Biochemist: A histidine on a loop, with strands and helices nearby, marks this site on a DUF6894 domain-containing protein from Alphaproteobacteria. The binder is an antibody Fv.

The target reads: MPLFRFEVRTPTHVMLTHGMELADHTAARVEAAKRIGTLLHDHAGEVWLDQEWQMDVTNETGLLLYVIQVNTMKSAATQGS

The starting Fv reads: VH: EVQLVESGGGLVQPGGSLRLSCAASGFTLINDYVHWVRQAPGKGLEWVASIHMNTGRTSYADSVKGRFTISADTSKNTAYLQMNSLRAEDTAVYYCARDSVSDPFYWGQGTLVTVSS VL: DIQMTQSPSSLSASVGDRVTITCRASQSVMDELAWYQQKPGKAPKLLIYSASTLQSGVPSRFSGSRSGTDFTLTISSLQPEDFATYYCQQDLYLPFTFGQGTKVEIK

A model of the two together, with the target as the first chain:
Amino acid sequence: MPLFRFEVRTPTHVMLTHGMELADHTAARVEAAKRIGTLLHDHAGEVWLDQEWQMDVTNETGLLLYVIQVNTMKSAATQGS
Amino acid sequence: EVQLVESGGGLVQPGGSLRLSCAASGFTLINDYVHWVRQAPGKGLEWVASIHMNTGRTSYADSVKGRFTISADTSKNTAYLQMNSLRAEDTAVYYCARDSVSDPFYWGQGTLVTVSS
Amino acid sequence: DIQMTQSPSSLSASVGDRVTITCRASQSVMDELAWYQQKPGKAPKLLIYSASTLQSGVPSRFSGSRSGTDFTLTISSLQPEDFATYYCQQDLYLPFTFGQGTKVEIK
Repeated sequence: MPLFRFEVRTPTHVMLTHGMELADHTAARVEAAKRIGTLLHDHAGEVWLDQEWQMDVTNETGLLLYVIQVNTMKSAATQGS
Repeated sequence: EVQLVESGGGLVQPGGSLRLSCAASGFTLINDYVHWVRQAPGKGLEWVASIHMNTGRTSYADSVKGRFTISADTSKNTAYLQMNSLRAEDTAVYYCARDSVSDPFYWGQGTLVTVSS
Repeated sequence: DIQMTQSPSSLSASVGDRVTITCRASQSVMDELAWYQQKPGKAPKLLIYSASTLQSGVPSRFSGSRSGTDFTLTISSLQPEDFATYYCQQDLYLPFTFGQGTKVEIK
């Protein structure tokens, strides 16, 4: 089974996995979505401080395969609050 | 035989520099992360820095950021830790560890760094 | 940073005893927890990774388990070579963080 790594970088967090055997690339995209969901859940208070989170999905050689990017922004009505 | 060997440790004065090496034999590091973890005498373990050998992606502990630089030479199957502006609190045994996608961590034997006047 | 709180800090036991060491993470680390054995003057030796997976070449008397953020290393029947210091480590988030250690001594 192919091997994948998942890495997230933010100003306040870095997540690194040792790798995961998954059936195919579809499974890797699903797992990436699940992992970013868990990180958002666990760090919900911080996502508004960092405002940019990026997960990279790579193969075992470090080749970038997929990216999930999460961004938050405040509207003009709330800027400065 | 699979080996991961640290070298370059020694006695140095505060403010000095050392370069540690982490050389692999019996396997190649190109697809791996290499981590440096240190242990002060009589104390626990502290992660210091990491590099992906192929891509050059790095991360550092806050305690060493700006003073230490981790690097890779894939042609020599070796990672390096350049340690500048050394302080007494950097005194420790420095281990390198191989982090393969398919295998758990494999640790070297360690090299002692002593920072003392 | 994730705090890894390890308990007890030391214990005394006899050969043949069942030994249990616990480690609590300050927040979820999923199953990304490793257990290490360290003897004086030696590098840490990996025993368990992914919370419960036994490393190749490690005796089956070692086992690991997880309940939420609580992790347990169990030695079912302590042997003379098992007297050492044991550490847990989370490896999901950088910085990787370690428990303070549990020293297992001869009673």

Structural biologist: All the structures and outcomes here are computed, and none is measured. Numbering runs sequentially along each chain, not by an antibody scheme. I call binder residues heavy or light, so any other residue is the target's. That histidine is H18.

Biochemist: Each trial is compared with the best design so far, the incumbent. Say what heavy F105I, in CDR-H3, does to the interaction.

Structural biologist: Nothing notable; the predicted interaction holds. The phenylalanine rests against H18, whereas isoleucine finds no lasting partner, so that ring contact seems dispensable here. The starting design remains the incumbent.

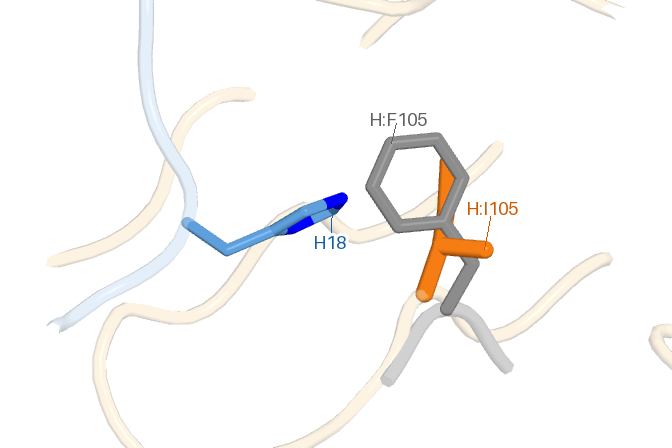
Heavy F105I beside H18, with the old side chain gray, the new one orange and target residues blue. These views use one predicted model apiece and draw its polar contacts as dashes; the discussion ignores those that don't recur across predictions.

Biochemist: How should light S28G+Y93E, in CDR-L1 and CDR-L3, rank against the incumbent?

Structural biologist: Far above it in predicted binding, and both edits carry forward. Light S28 lies against D42, while the glycine hydrogen-bonds through its backbone to H43. Light E93 gives up the tyrosine's bond to H43, keeps M15 and adds H13, despite sitting near the like-charged E46. Light Q27 also gains a bond to E46. Glycine may let the loop settle against the helix, but neither edit can be credited alone.

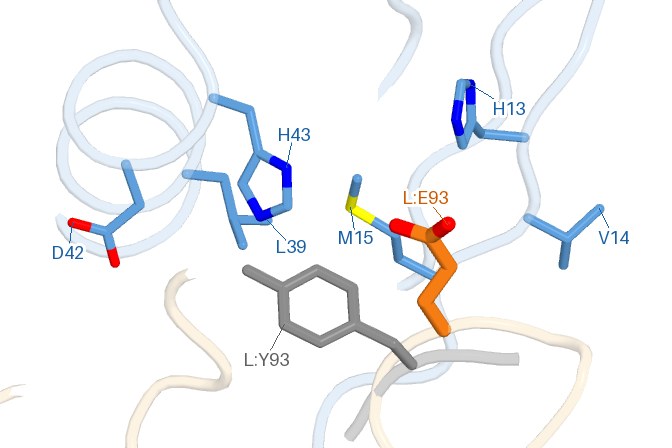
Light Y93E with H13, V14, M15, L39, D42 and H43.

Biochemist: With heavy N31K in CDR-H1 and light L92N in CDR-L3, does the Fv still hold on as well?

Structural biologist: No, its modelled hold is far weaker, and both are dropped. Heavy N31 touches E60 and T61 and makes a backbone bond to R5; lysine retains only E60. Light L92 nestles among M15, T17 and L39 and pairs backbones with L16. Asparagine trades all that for a hydrogen bond to R35. Losing a hydrophobic anchor is a plausible cause, though the lysine may share the blame.

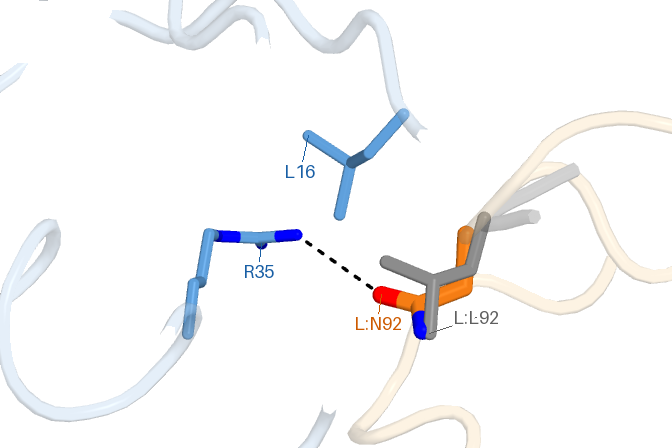
Light L92N with L16 and R35, the old binder laid onto the new pose.

Biochemist: Would you expect heavy D99S in CDR-H3, together with light L92D, to loosen the hold?

Structural biologist: Yes, the predicted loss is large, so the incumbent stays. The variant cannot be placed reliably, leaving no new contacts to read. Serine removes an acid beside R5, and aspartate puts a charge where leucine meets M15 and L39. Either could be costly.

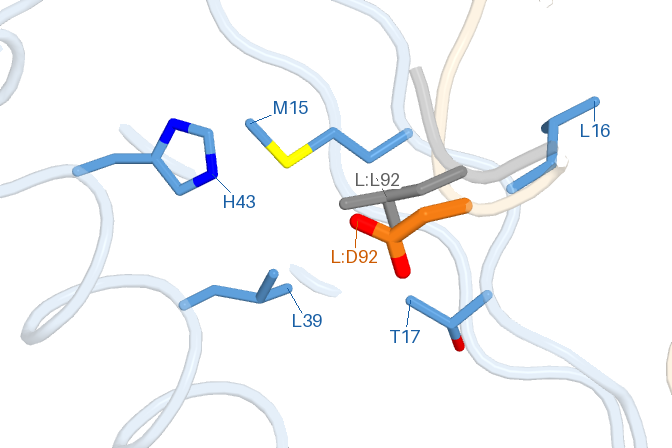
Light L92D with M15, L16, T17, L39 and H43, the variant laid onto the earlier design's pose.

Biochemist: What does heavy N31Q do on its own?

Structural biologist: It loosens the predicted interaction and is set aside. Glutamine still reaches E60 and T61, but the backbone bond to R5 goes, as does the salt bridge from heavy R57 to D56. Heavy D99 gains a bridge to R5, evidently not enough. Like lysine, glutamine may simply be too long here.

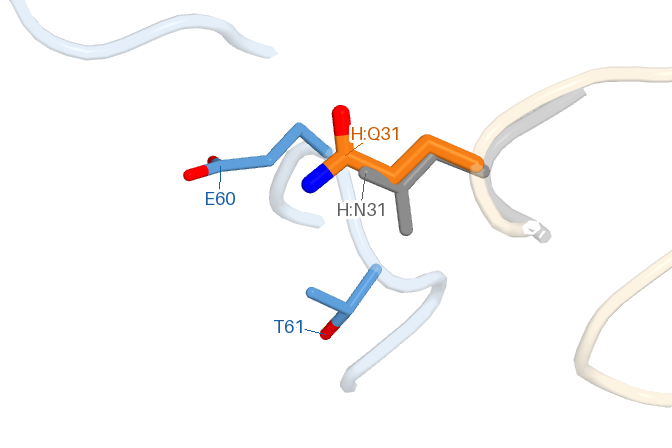
Heavy N31Q with E60 and T61.

Biochemist: Where should light L94M, in CDR-L3, rank?

Structural biologist: Below the incumbent in computed binding. Both side chains touch V14 and L16, but with methionine the backbone pairing to V14 disappears, along with several heavy-chain polar contacts. Leucine's shape may seat the loop better against that strand, so it stays.

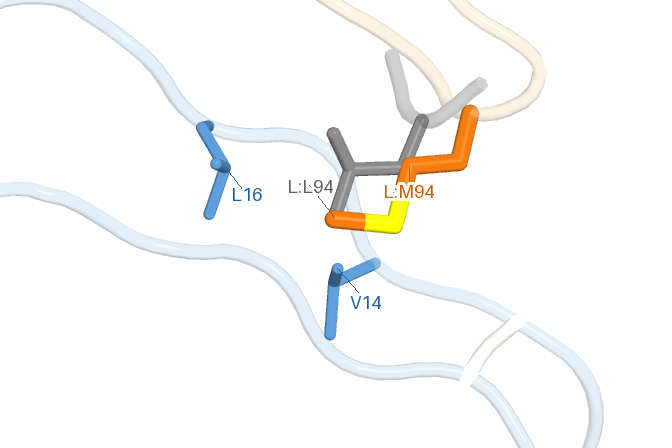
Light L94M with V14 and L16.

Biochemist: Does heavy N54S+V101H, in CDR-H2 and CDR-H3, hold on as well as before?

Structural biologist: No, it is predicted to hold less well, and neither edit is kept. Serine loses the asparagine's hydrogen bond to the T61 backbone. Heavy V101 fits among L3, R5, G19 and E60; histidine keeps R5 and pairs backbones with G19, but leaves L3 and E60. A compact hydrophobe may suit that spot better, though the two effects are entangled.

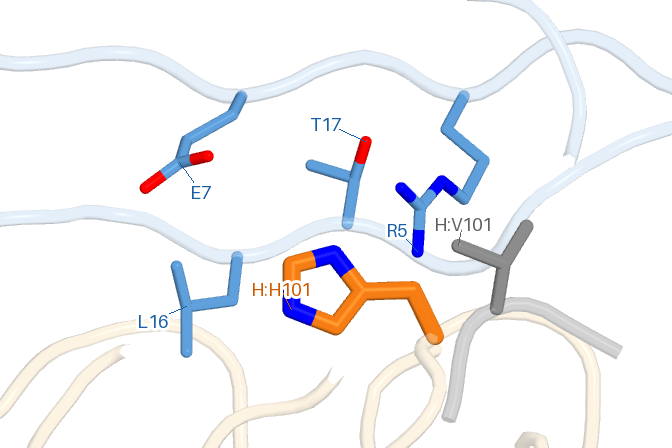
Heavy V101H with R5, E7, L16 and T17, the old binder laid onto the new pose.

Biochemist: Would heavy T55S, in CDR-H2, loosen the hold?

Structural biologist: Yes, in the prediction it does, so threonine stays. It leans on G62, and serine, a methyl group smaller, loses that contact. The bridge from heavy R57 to D56 also goes, suggesting that the methyl helps position the loop.

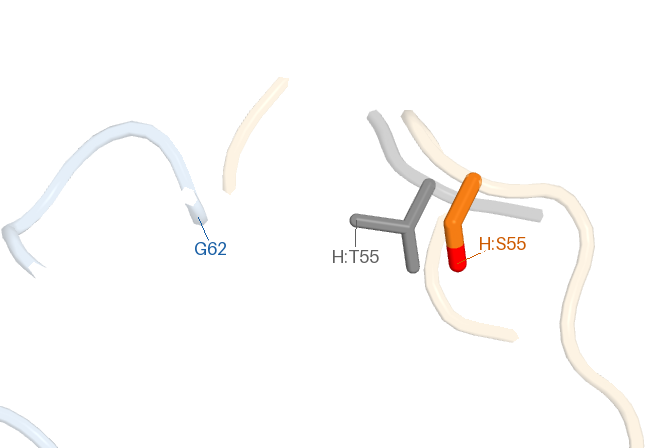
Heavy T55S with G62.

Biochemist: Say what heavy N54L does to the interaction.

Structural biologist: It weakens it in the model and is not kept. Leucine is about asparagine's size but cannot hydrogen-bond through its side chain, and it only grazes T61. New CDR-H3 bonds to R5 and G19 accompany losses in CDR-H1. I infer that the position needs a polar group long enough to reach the T61 backbone.

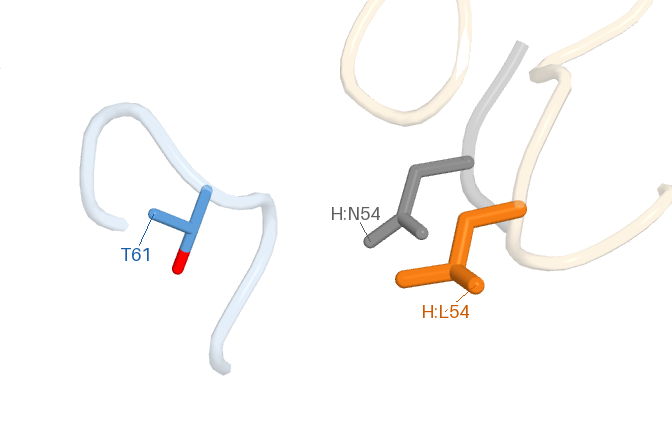
Heavy N54L with T61.

Biochemist: How does heavy N54S rank when combined with light L94I?

Structural biologist: Below the incumbent in predicted binding, so both are discarded. Serine again misses T61. Isoleucine preserves the backbone pairing and side-chain contact with V14 but loses L16, perhaps because it branches closer to the backbone. Either loss could account for the drop.

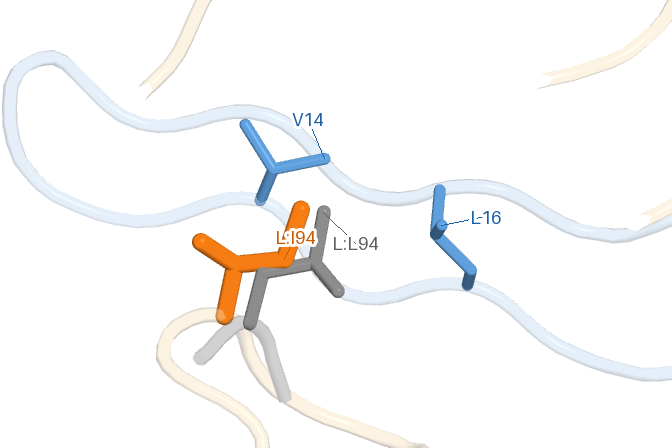
Light L94I with V14 and L16.

Biochemist: Does light G28L hold the target as well?

Structural biologist: No, the computed hold is weaker, and glycine stays. Leucine lies against D42, as the original serine does, and the backbone bond to H43 is gone. With either side chain that bond is absent, which suggests that a close approach to the helix needs glycine.

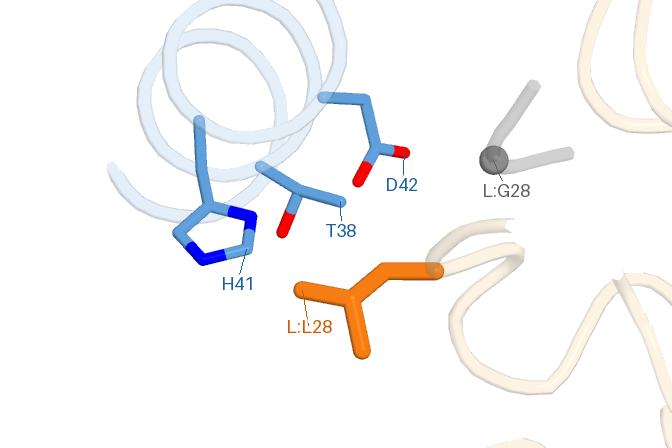
Light G28L with T38, H41 and D42.

Biochemist: Would you expect heavy S100R, in CDR-H3, to loosen the hold?

Structural biologist: No, it is predicted to tighten it, and this becomes the incumbent. Serine and arginine both only brush R5, so the contacts don't explain the gain.

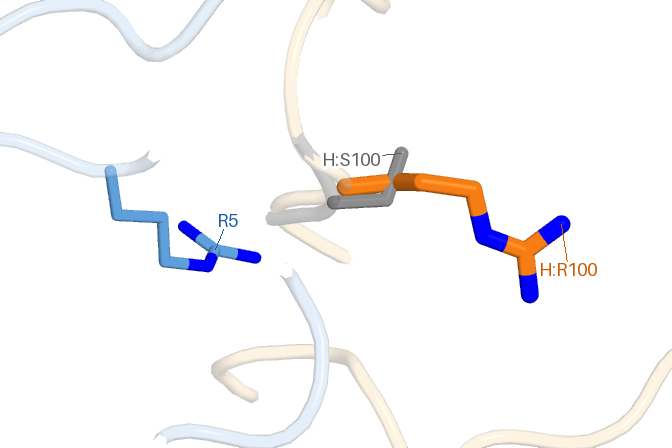
Heavy S100R with R5.

Biochemist: What do heavy S102A in CDR-H3 and light S50V in CDR-L2 do together?

Structural biologist: They tighten the predicted interaction, and both carry forward. At heavy 102, the backbone pairing shifts from G19 to H18, and alanine adds contact with M20. Light S50 has no consistent partner, whereas valine rests against H18. Heavy D99 also bridges to R5, and light E93 bonds to H13. Small nonpolar groups may suit the histidine ring and methionine, but I cannot divide the credit. The backbone bond from heavy N31 to R5 is lost, so it seems inessential.

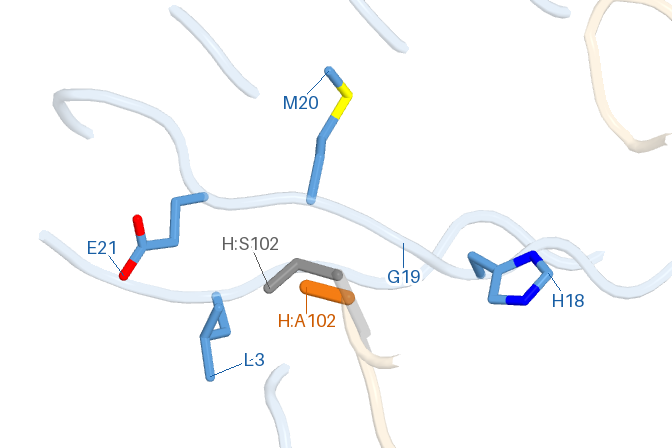
Heavy S102A with L3, H18, G19, M20 and E21.

Biochemist: How should light M30G, in CDR-L1, rank?

Structural biologist: Far below the incumbent in modelled binding, so methionine stays. It spreads across R35, T38 and L39 on the helix, and glycine loses all three. The bonds from light Q27 to E46 and light G28 to H43 vanish too, suggesting that methionine anchors the whole loop.

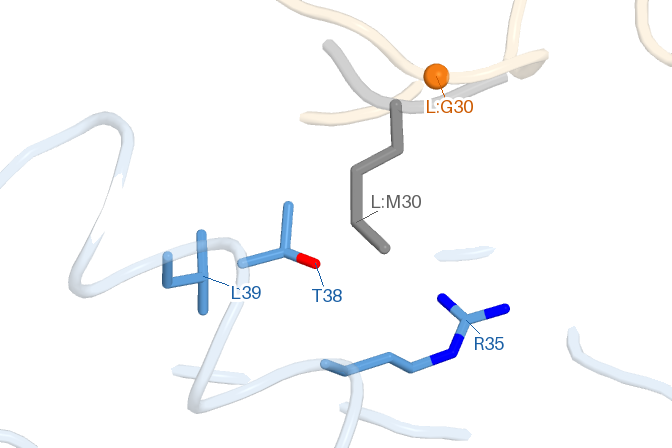
Light M30G with R35, T38 and L39.

Biochemist: Does heavy Y33F, in CDR-H1, still hold on as well?

Structural biologist: Yes, about as well in the prediction, which leaves the incumbent unchanged. Phenylalanine loses the hydrogen bond to E7 but still covers R5, E7 and L16. The hydroxyl apparently adds little.

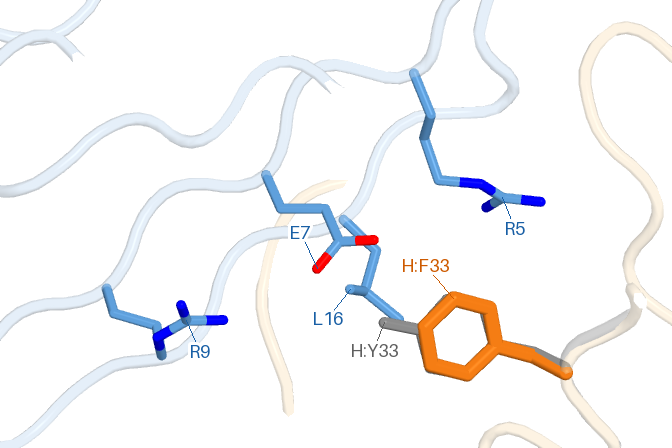
Heavy Y33F with R5, E7, R9 and L16.

Biochemist: Which design is best overall?

Structural biologist: The one with heavy S100R+S102A and light S28G+S50V+Y93E. It is predicted to bind far better than the start, and its interface is modelled with confidence.

Its sequence is: VH: EVQLVESGGGLVQPGGSLRLSCAASGFTLINDYVHWVRQAPGKGLEWVASIHMNTGRTSYADSVKGRFTISADTSKNTAYLQMNSLRAEDTAVYYCARDRVADPFYWGQGTLVTVSS VL: DIQMTQSPSSLSASVGDRVTITCRASQGVMDELAWYQQKPGKAPKLLIYVASTLQSGVPSRFSGSRSGTDFTLTISSLQPEDFATYYCQQDLELPFTFGQGTKVEIK

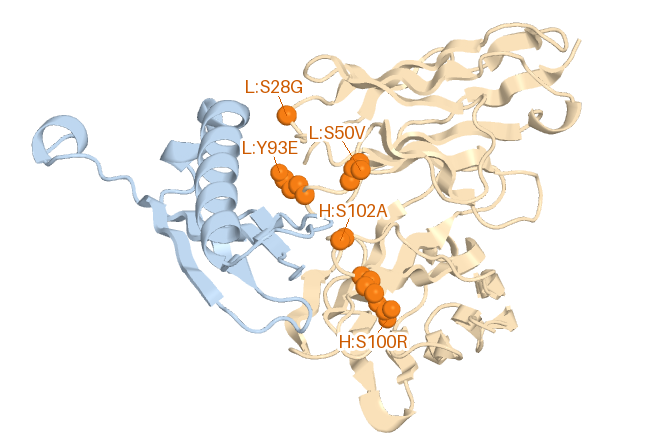
The whole final complex, with the target pale blue, the binder pale orange and side chains that differ from the start as orange spheres.

Biochemist: So what does this target want from a binder?

Structural biologist: On the helix, the predictions favor a long hydrophobe at light 30 and glycine at light 28. Along V14 to L16, they favor leucines at light 92 and 94, both pairing backbones with the target, with glutamate between them facing H13. Around H18 and M20, they favor small nonpolar residues at light 50 and heavy 102, though these are seen only as a pair.

Near R5, the favored design has aspartate at heavy 99, arginine at heavy 100 for unexplained reasons, valine at heavy 101 and either aromatic at heavy 33. The E60 to G62 loop suits asparagines at heavy 31 and 54 and threonine at heavy 55. Heavy 105 tolerates isoleucine.

The predictions argue against stripping the side chain from light 30, adding bulk at light 28, lengthening heavy 31, or losing the reach of heavy 54 and 55 to that loop. They also disfavor methionine at light 94 and, on evidence from paired edits only, polar residues at light 92.